The target was a bacterial DUF3703 domain-containing protein.

Target sequence: MTRDLAQAVVAEEMTAFDLARAAGETANAWRALERAHIVSQPFLALHLASDWAMLRYALQENDIKEAWGQCLRLALAPVGAIFGRLPVGNTGRSNVSAFLPMPIPRDLLARMNGKR

Starting minibinder sequence: NNWEKLGSIATKIGKQLIKVAKLWEKLDKASDKKDKKKIKRQILASLVILADLFEEYIVTVIKIEGSSDSEMALIKKMTGMN

Backbone model:
């Protein structure tokens, strides 16, 4: 997956997030953020931005447990990048371990491999 | 320089993370509803401070990495920084 492709997919998911948030569709908003996080992980600046977007949204929703989890992920992201320990497919949510590889959704995996 | 700024921000983040971790421990041990509500407000206040520190942290990382114009625009959209 190239950086340009990752940027395109993340941009699409962030548009979906904005629409879902504006519509009050919390589950869809989190789904978009999770998908953006999966794609952004190999690129530190994008990875940090995705975790920060999750932190911001968690605070807007008054979810202190989720916000705390995002703070820990933000602190760990540079360490993971330095040591090459990026858990492929991780959604970035506080209810999953920051170190857990997870299956990538099939449609997202197709996009990461250059398909539409 | 940007590396010294990054180190300073990281130290402030670490202090806040420890504070929040201690507040979570106090929350777990609290039994009174008024005490729990007060501790949750303290946690929320510290999380807001952390959000501000992380914003500054991310800006500093972007300056160090020298991100492209297109990547910068996307990050600004993702974080709400303009």
């Amino acid at each position: 997956m190239t950086r340009d492709l990752a940027q395109a997919v993340v941009a699409e998911e962030m548009t979906a997030f904005d629409l879902a948030r504006a519509a009050g569709e919390t589950a869809n908003a989190w789904r978009a953020l999770e998908r953006a996080h999966i794609v952004s992980q190999p690129f530190l600046a994008l990875h940090l931005a995705s975790d920060w977007a999750m932190l911001r949204y968690a605070l807007q929703e008054n979810d202190i447990k989720e916000a705390w989890g995002q703070c820990l992920r933000l602190a760990l992201a540079p360490v993971g990048a330095i040591f090459g320990r990026l858990p492929v497919g991780n959604t970035g949510r506080s209810n999953v371990s920051a170190f857990l590889p997870m299956p990538i959704p099939r449609d997202l995996l197709a996009r990461m491999n250059g398909k539409r | 320089n940007n590396w010294e700024k990054l180190g300073s921000i990281a130290t402030k983040i670490g202090k806040q993370l420890i504070k929040v971790a201690k507040l979570w421990e106090k929350l777990d041990k609290a039994s009174d509803k008024k005490d729990k509500k007060k501790i949750k407000r303290q946690i929320l206040a510290s999380l807001v401070i952390l959000a501000d520190l992380f914003e500054e942290y991310i800006v500093t990382v972007i300056k160090i990495e020298g991100s492209s114009d297109s990547e910068m625009a996307l990050i600004k959209k993702m974080t709400g920084m303009n």

All structures and binding effects described here were computed, and would need experiments to confirm them.

## Design 1: S70Q

The S70Q mutation lengthened a serine in binder helix 3 that hydrogen-bonded to target Q7. Predicted target engagement was comparable to that of the starting design, which remained the reference. Glutamine only grazed Q7, but binder E71 gained a hydrogen bond to that residue, possibly compensating.

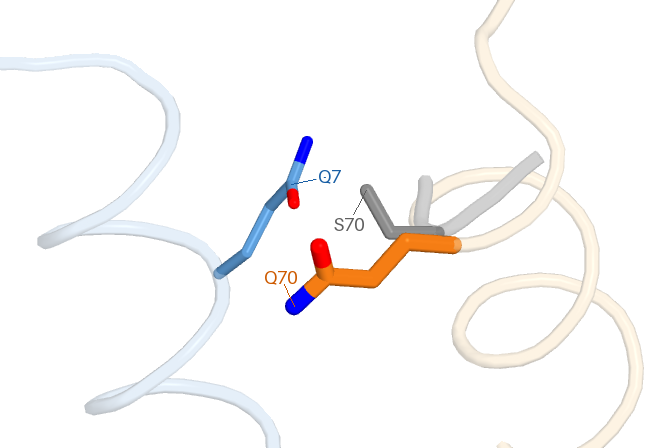
S70Q beside target Q7, with the old side chain gray, the new one orange and the target blue. Throughout, dashed lines are the polar contacts of just the one model drawn; the text goes by what most predictions agree on, which may be fewer bonds.

## Design 2: V20T

In binder helix 1, V20T replaced a valine resting against target W68. Predicted binding strength was higher, and this design became the reference. The similarly sized threonine kept the contact, and binder A21 now met W68 too, suggesting that the helix sat more snugly against the ring.

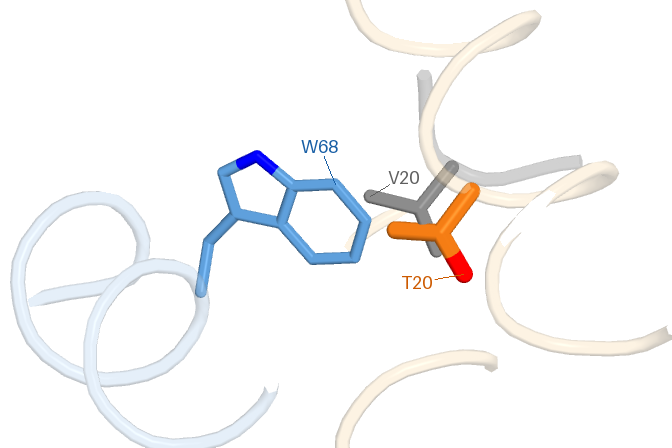
V20T beside target W68.

## Design 3: K77N

K77N shortened a helix 3 lysine that hydrogen-bonded to target T15. The mutation was expected to leave affinity intact and was not kept. Asparagine lost the bond and only brushed target D18, so the bond probably contributed little.

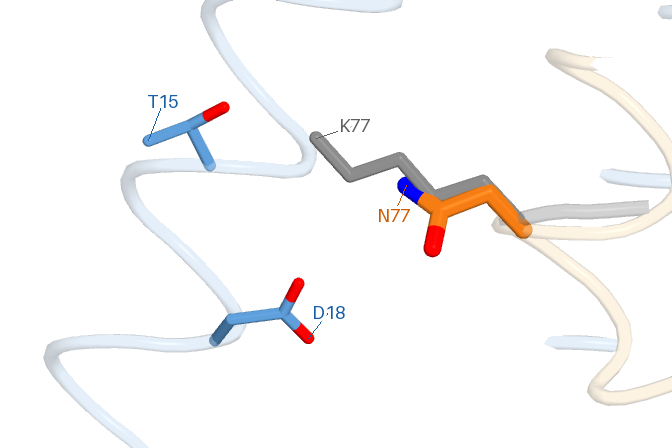
K77N with target T15 and D18.

## Design 4: A21F

A21F enlarged the helix 1 alanine lying against target W68. Modelled recognition of the target was about equal to that of the reference, which stood. Phenylalanine also packed against W68, but its extra surface apparently offered no net benefit.

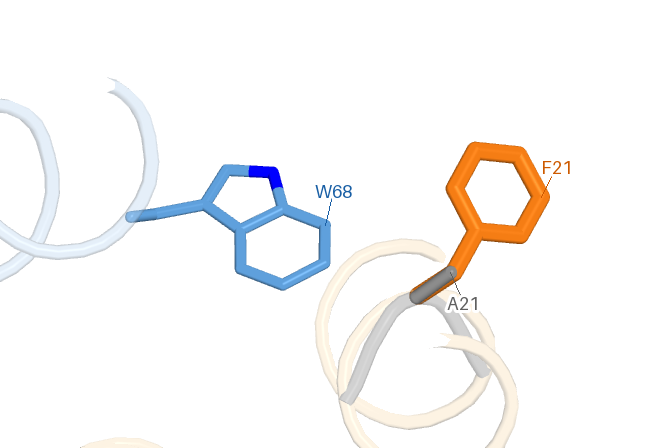
A21F next to target W68.

## Design 5: E71H

E71H replaced a helix 3 glutamate that formed a salt bridge with target R3 and touched target Q7 and L46. Predicted binding persisted essentially unchanged, and glutamate stayed. Histidine contacted all three and hydrogen-bonded to R3 and Q7. This perhaps offset losing the salt bridge, binder I75's contact with target A49 and binder T79's backbone hydrogen bond with target R56.

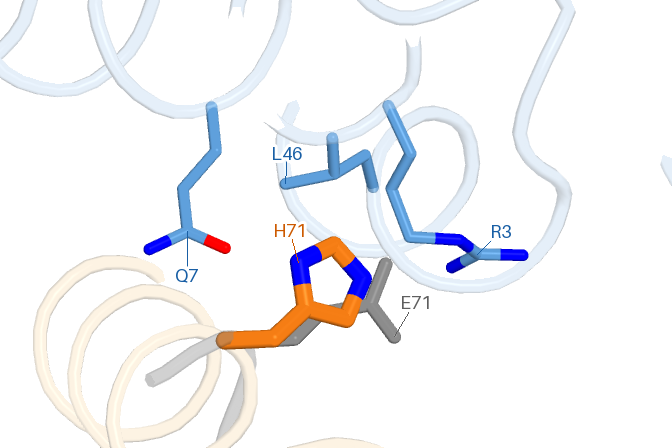
E71H among target R3, Q7 and L46.

## Design 6: T79S

T79S removed a methyl group from a helix 3 threonine touching target A49 and W52. According to the prediction, the binder was no better or worse at holding the target, so the reference stood. Serine kept only W52, and binder F54 left target A75, suggesting that the lost contacts were dispensable.

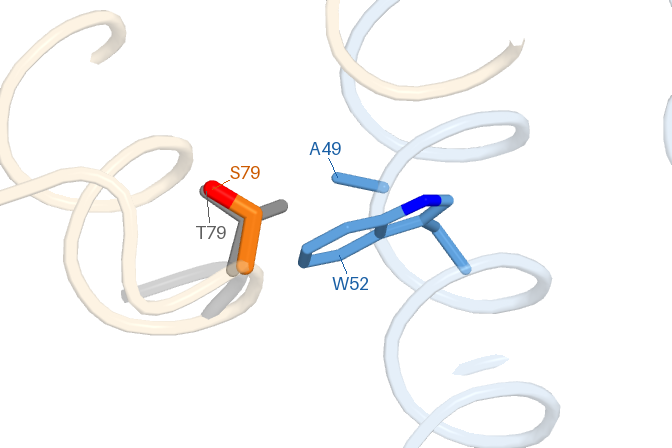
T79S with target A49 and W52.

## Design 7: A21G

A21G removed the helix 1 methyl group that met target W68. The computed effect on target engagement was negligible, and alanine was retained. Glycine scarcely reached W68. With glycine, alanine and phenylalanine faring alike, this contact seemed unimportant and was unlikely to explain the benefit of V20T by itself.

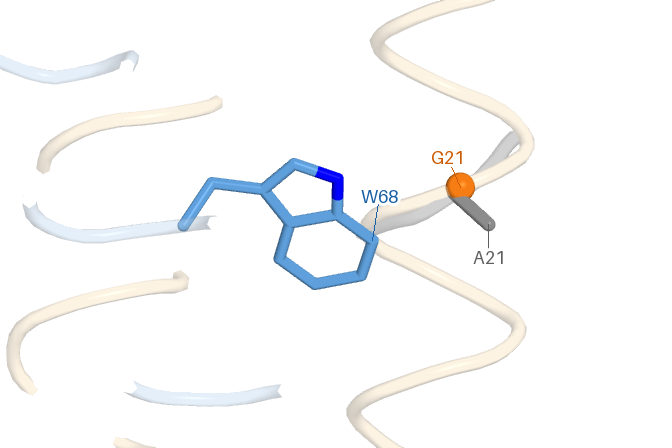
A21G near target W68.

## Design 8: L74T

L74T put a smaller, more polar residue where a helix 3 leucine touched target Q7, V10, A11 and L46. Predicted binding strength was level with the reference, which was kept. Threonine held all but L46, while binder E71 added packing against target R3, perhaps balancing the loss.

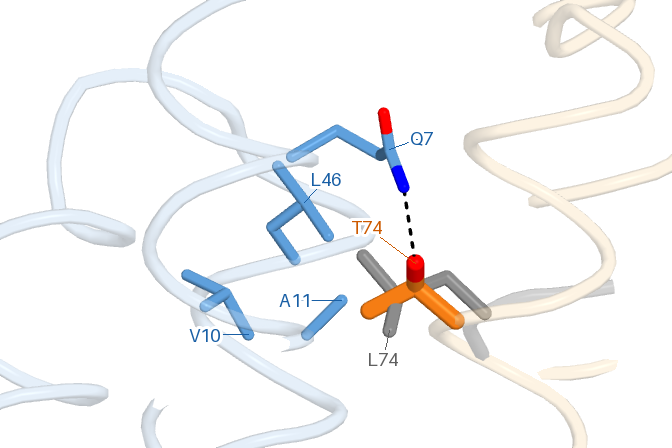
L74T among target Q7, V10, A11 and L46.

## Design 9: L17W

L17W enlarged a helix 1 leucine that leaned on target W68. Affinity was expected to stay about the same, and the mutation was set aside. Tryptophan spanned target W68, C71 and L72, but the contacts did not explain why this wider reach brought no gain.

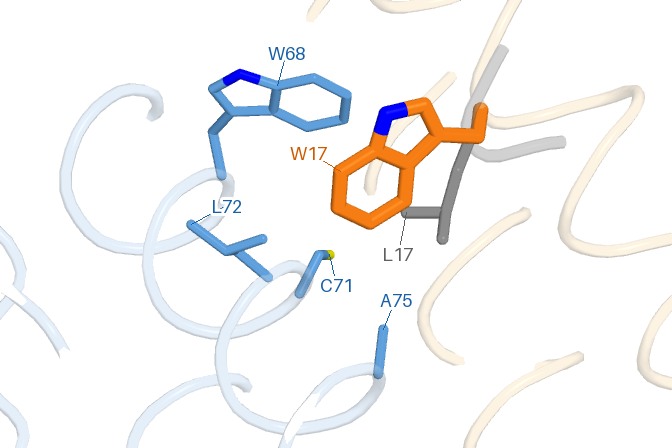
L17W with target W68, C71, L72 and A75.

## Design 10: W24S

W24S exchanged a helix 1 tryptophan, which lay across target I64, K65 and W68, for serine. Predicted recognition was poorer than in the reference, so tryptophan stayed. Serine made no lasting target contact, and binder L47 and E55 lost target I64 and W52, respectively. Binder V61 and E65 gained contacts with target A45, but these apparently could not replace the large ring's coverage of a mostly nonpolar patch.

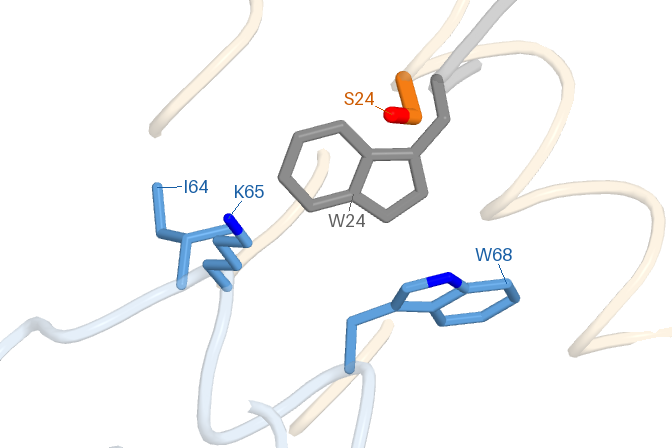
W24S facing target I64, K65 and W68.

## Design 11: I43R

In binder helix 2, I43R introduced a charge where isoleucine touched target I64. Binding deteriorated in the model, and the mutation was dropped. Arginine still reached I64, but binder K40 and L44 lost it, and binder L47 lost target A67. The long, charged side chain probably unsettled this hydrophobic cluster.

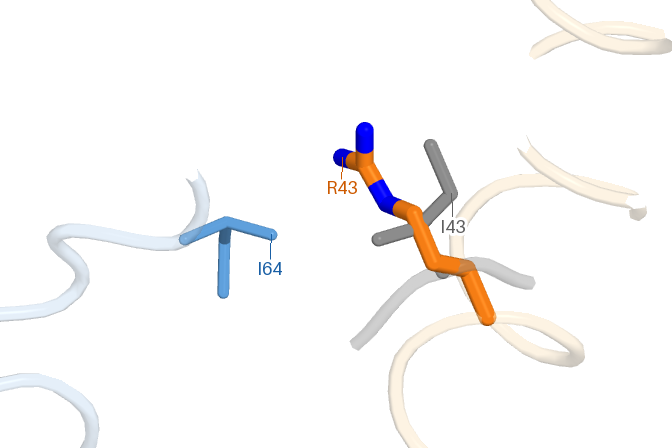
I43R beside target I64.

## Design 12: I62A

I62A trimmed a helix 2 isoleucine that had no consistent target contact. According to the prediction, it made the binder better at holding the target, and this design became the reference. Alanine merely grazed target A45, but binder V61 now packed against that residue, binder E65 hydrogen-bonded to its backbone, and binder I58 reached target A49. Removing bulk may have let the helix settle closer, outweighing the contacts that binder F54 and T79 lost with target A75 and R56.

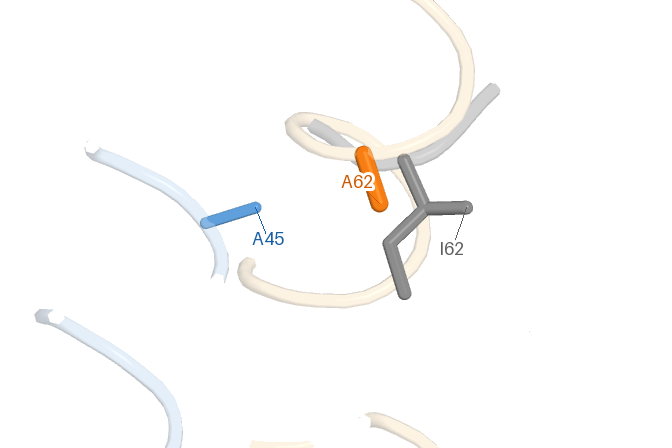
I62A near target A45.

## Design 13: E65D

E65D shortened the helix 2 glutamate that formed a salt bridge with target R3 and hydrogen-bonded to the target A45 backbone. Predicted engagement was comparable to the reference, which stood. Aspartate only skimmed target L44 and A45, and binder I58 and V61 lost target A49 and A45. The contacts gained with I62A therefore seemed an incomplete explanation of its benefit.

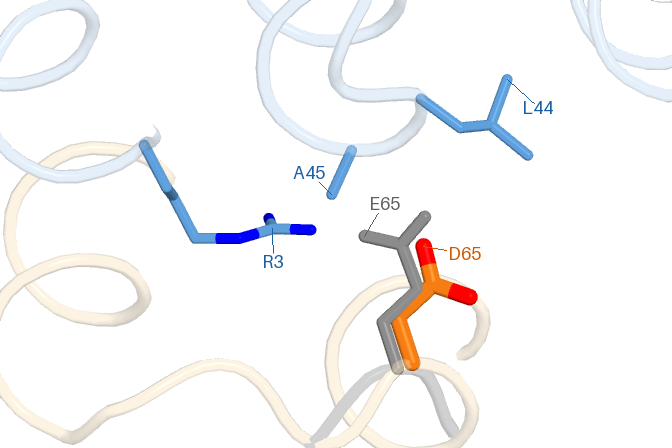
E65D with target R3, L44 and A45.

## Design 14: S31K

S31K placed lysine in a binder loop where serine had no stable target contact. Computed binding strength seemed level with the reference, and serine was retained. Lysine made no lasting contact either, probably lying too far from the target to matter.

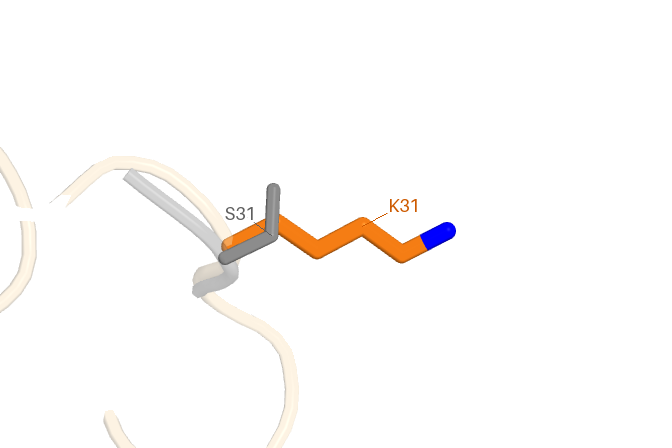
S31K, with no target residue close enough to be drawn.

## Design 15: E55A

E55A cut back a helix 2 glutamate lying against target W52. The mutation was expected to raise affinity and was carried into the reference. Alanine preserved the W52 contact, and binder S70 gained a backbone hydrogen bond with target Q7. A methyl group may have suited the aromatic ring better than a carboxylate, which is costly to shield from water.

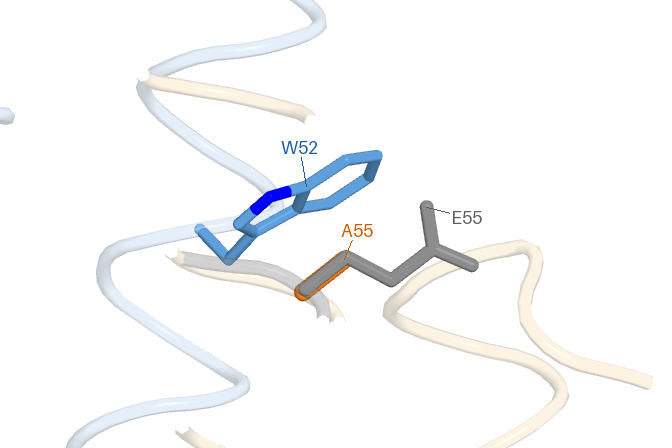
E55A beside target W52.

## Design 16: M78F

M78F replaced a helix 3 methionine nestled among target V10, M14, A49 and S50. Modelled recognition was poorer than in the reference, so methionine remained. Phenylalanine kept only M14, while binder I58 and I75 lost target A49 and binder L74 lost target V10. The rigid ring probably could not fit where flexible methionine had, and disturbed its neighbours.

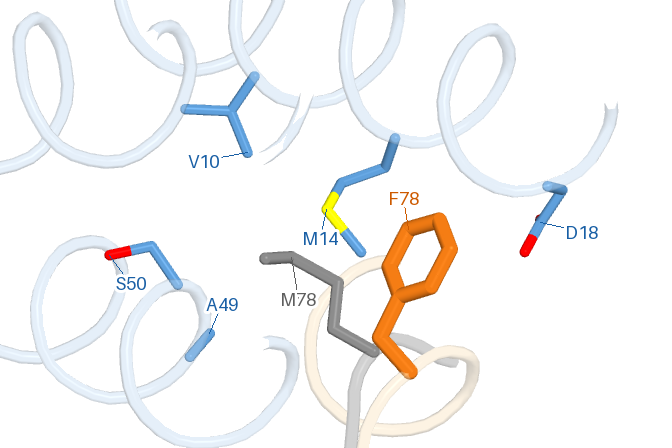
M78F among target V10, M14, D18, A49 and S50.

## Design 17: E65R

E65R reversed the charge of the helix 2 glutamate linked to target R3 and the target A45 backbone. Predicted binding persisted largely unchanged, and the reference stood. Arginine traded both links for packing against target L44, while binder Y57 and V61 lost target L48 and A45. As with aspartate, the polar links appeared expendable.

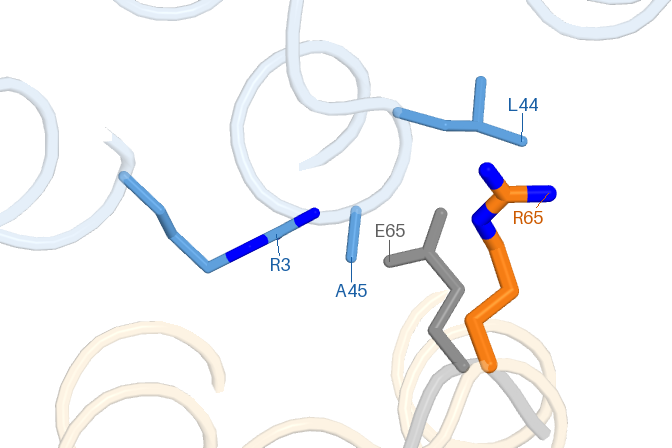
E65R with target R3, L44 and A45.

## Design 18: K40W

K40W substituted tryptophan for a helix 2 lysine touching target I64. The prediction left the binder no better or worse at holding the target, and lysine stayed. Tryptophan covered target I64 and K65, but binder I43 lost I64, so one contact may simply have replaced another.

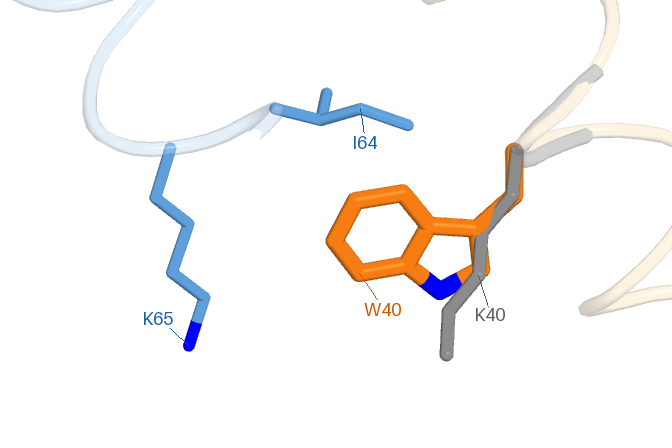
K40W next to target I64 and K65.

## The final design and the target's preferences

The best overall was design 15, which combined V20T, I62A and E55A. It was predicted to bind far better than the start, and its interface was modelled with confidence.

Final sequence: NNWEKLGSIATKIGKQLIKTAKLWEKLDKASDKKDKKKIKRQILASLVILADLFAEYIVTVAKIEGSSDSEMALIKKMTGMN

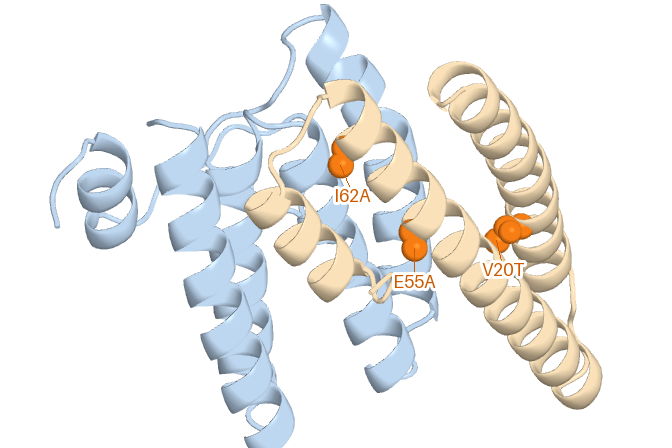
The final complex, with the target pale blue, the binder pale orange and the side chains that differ from the start as orange spheres.

The predictions favored a largely hydrophobic interface spread over three binder helices. W24, I43, L44 and L47 gathered around the target's I64 and W68 patch. Binder A51, A55, I58 and V61 lined the target stretch from L44 to L55, while binder M78 fitted among target V10, M14, A49 and S50. The mutations pointed to a large aromatic at binder position 24, an aliphatic residue at 43 and a flexible nonpolar chain at 78. Threonine was preferred to valine at 20, and alanine to the larger residues tried at 55 and 62.

Individual polar contacts at binder positions 65, 70, 71 and 77 appeared replaceable, and added aromatic bulk at 17, 21 or 40 brought no predicted gain. The predictions argued against a small polar residue at 24, a long charged one at 43 or 55, bulk at 62 and a rigid ring at 78.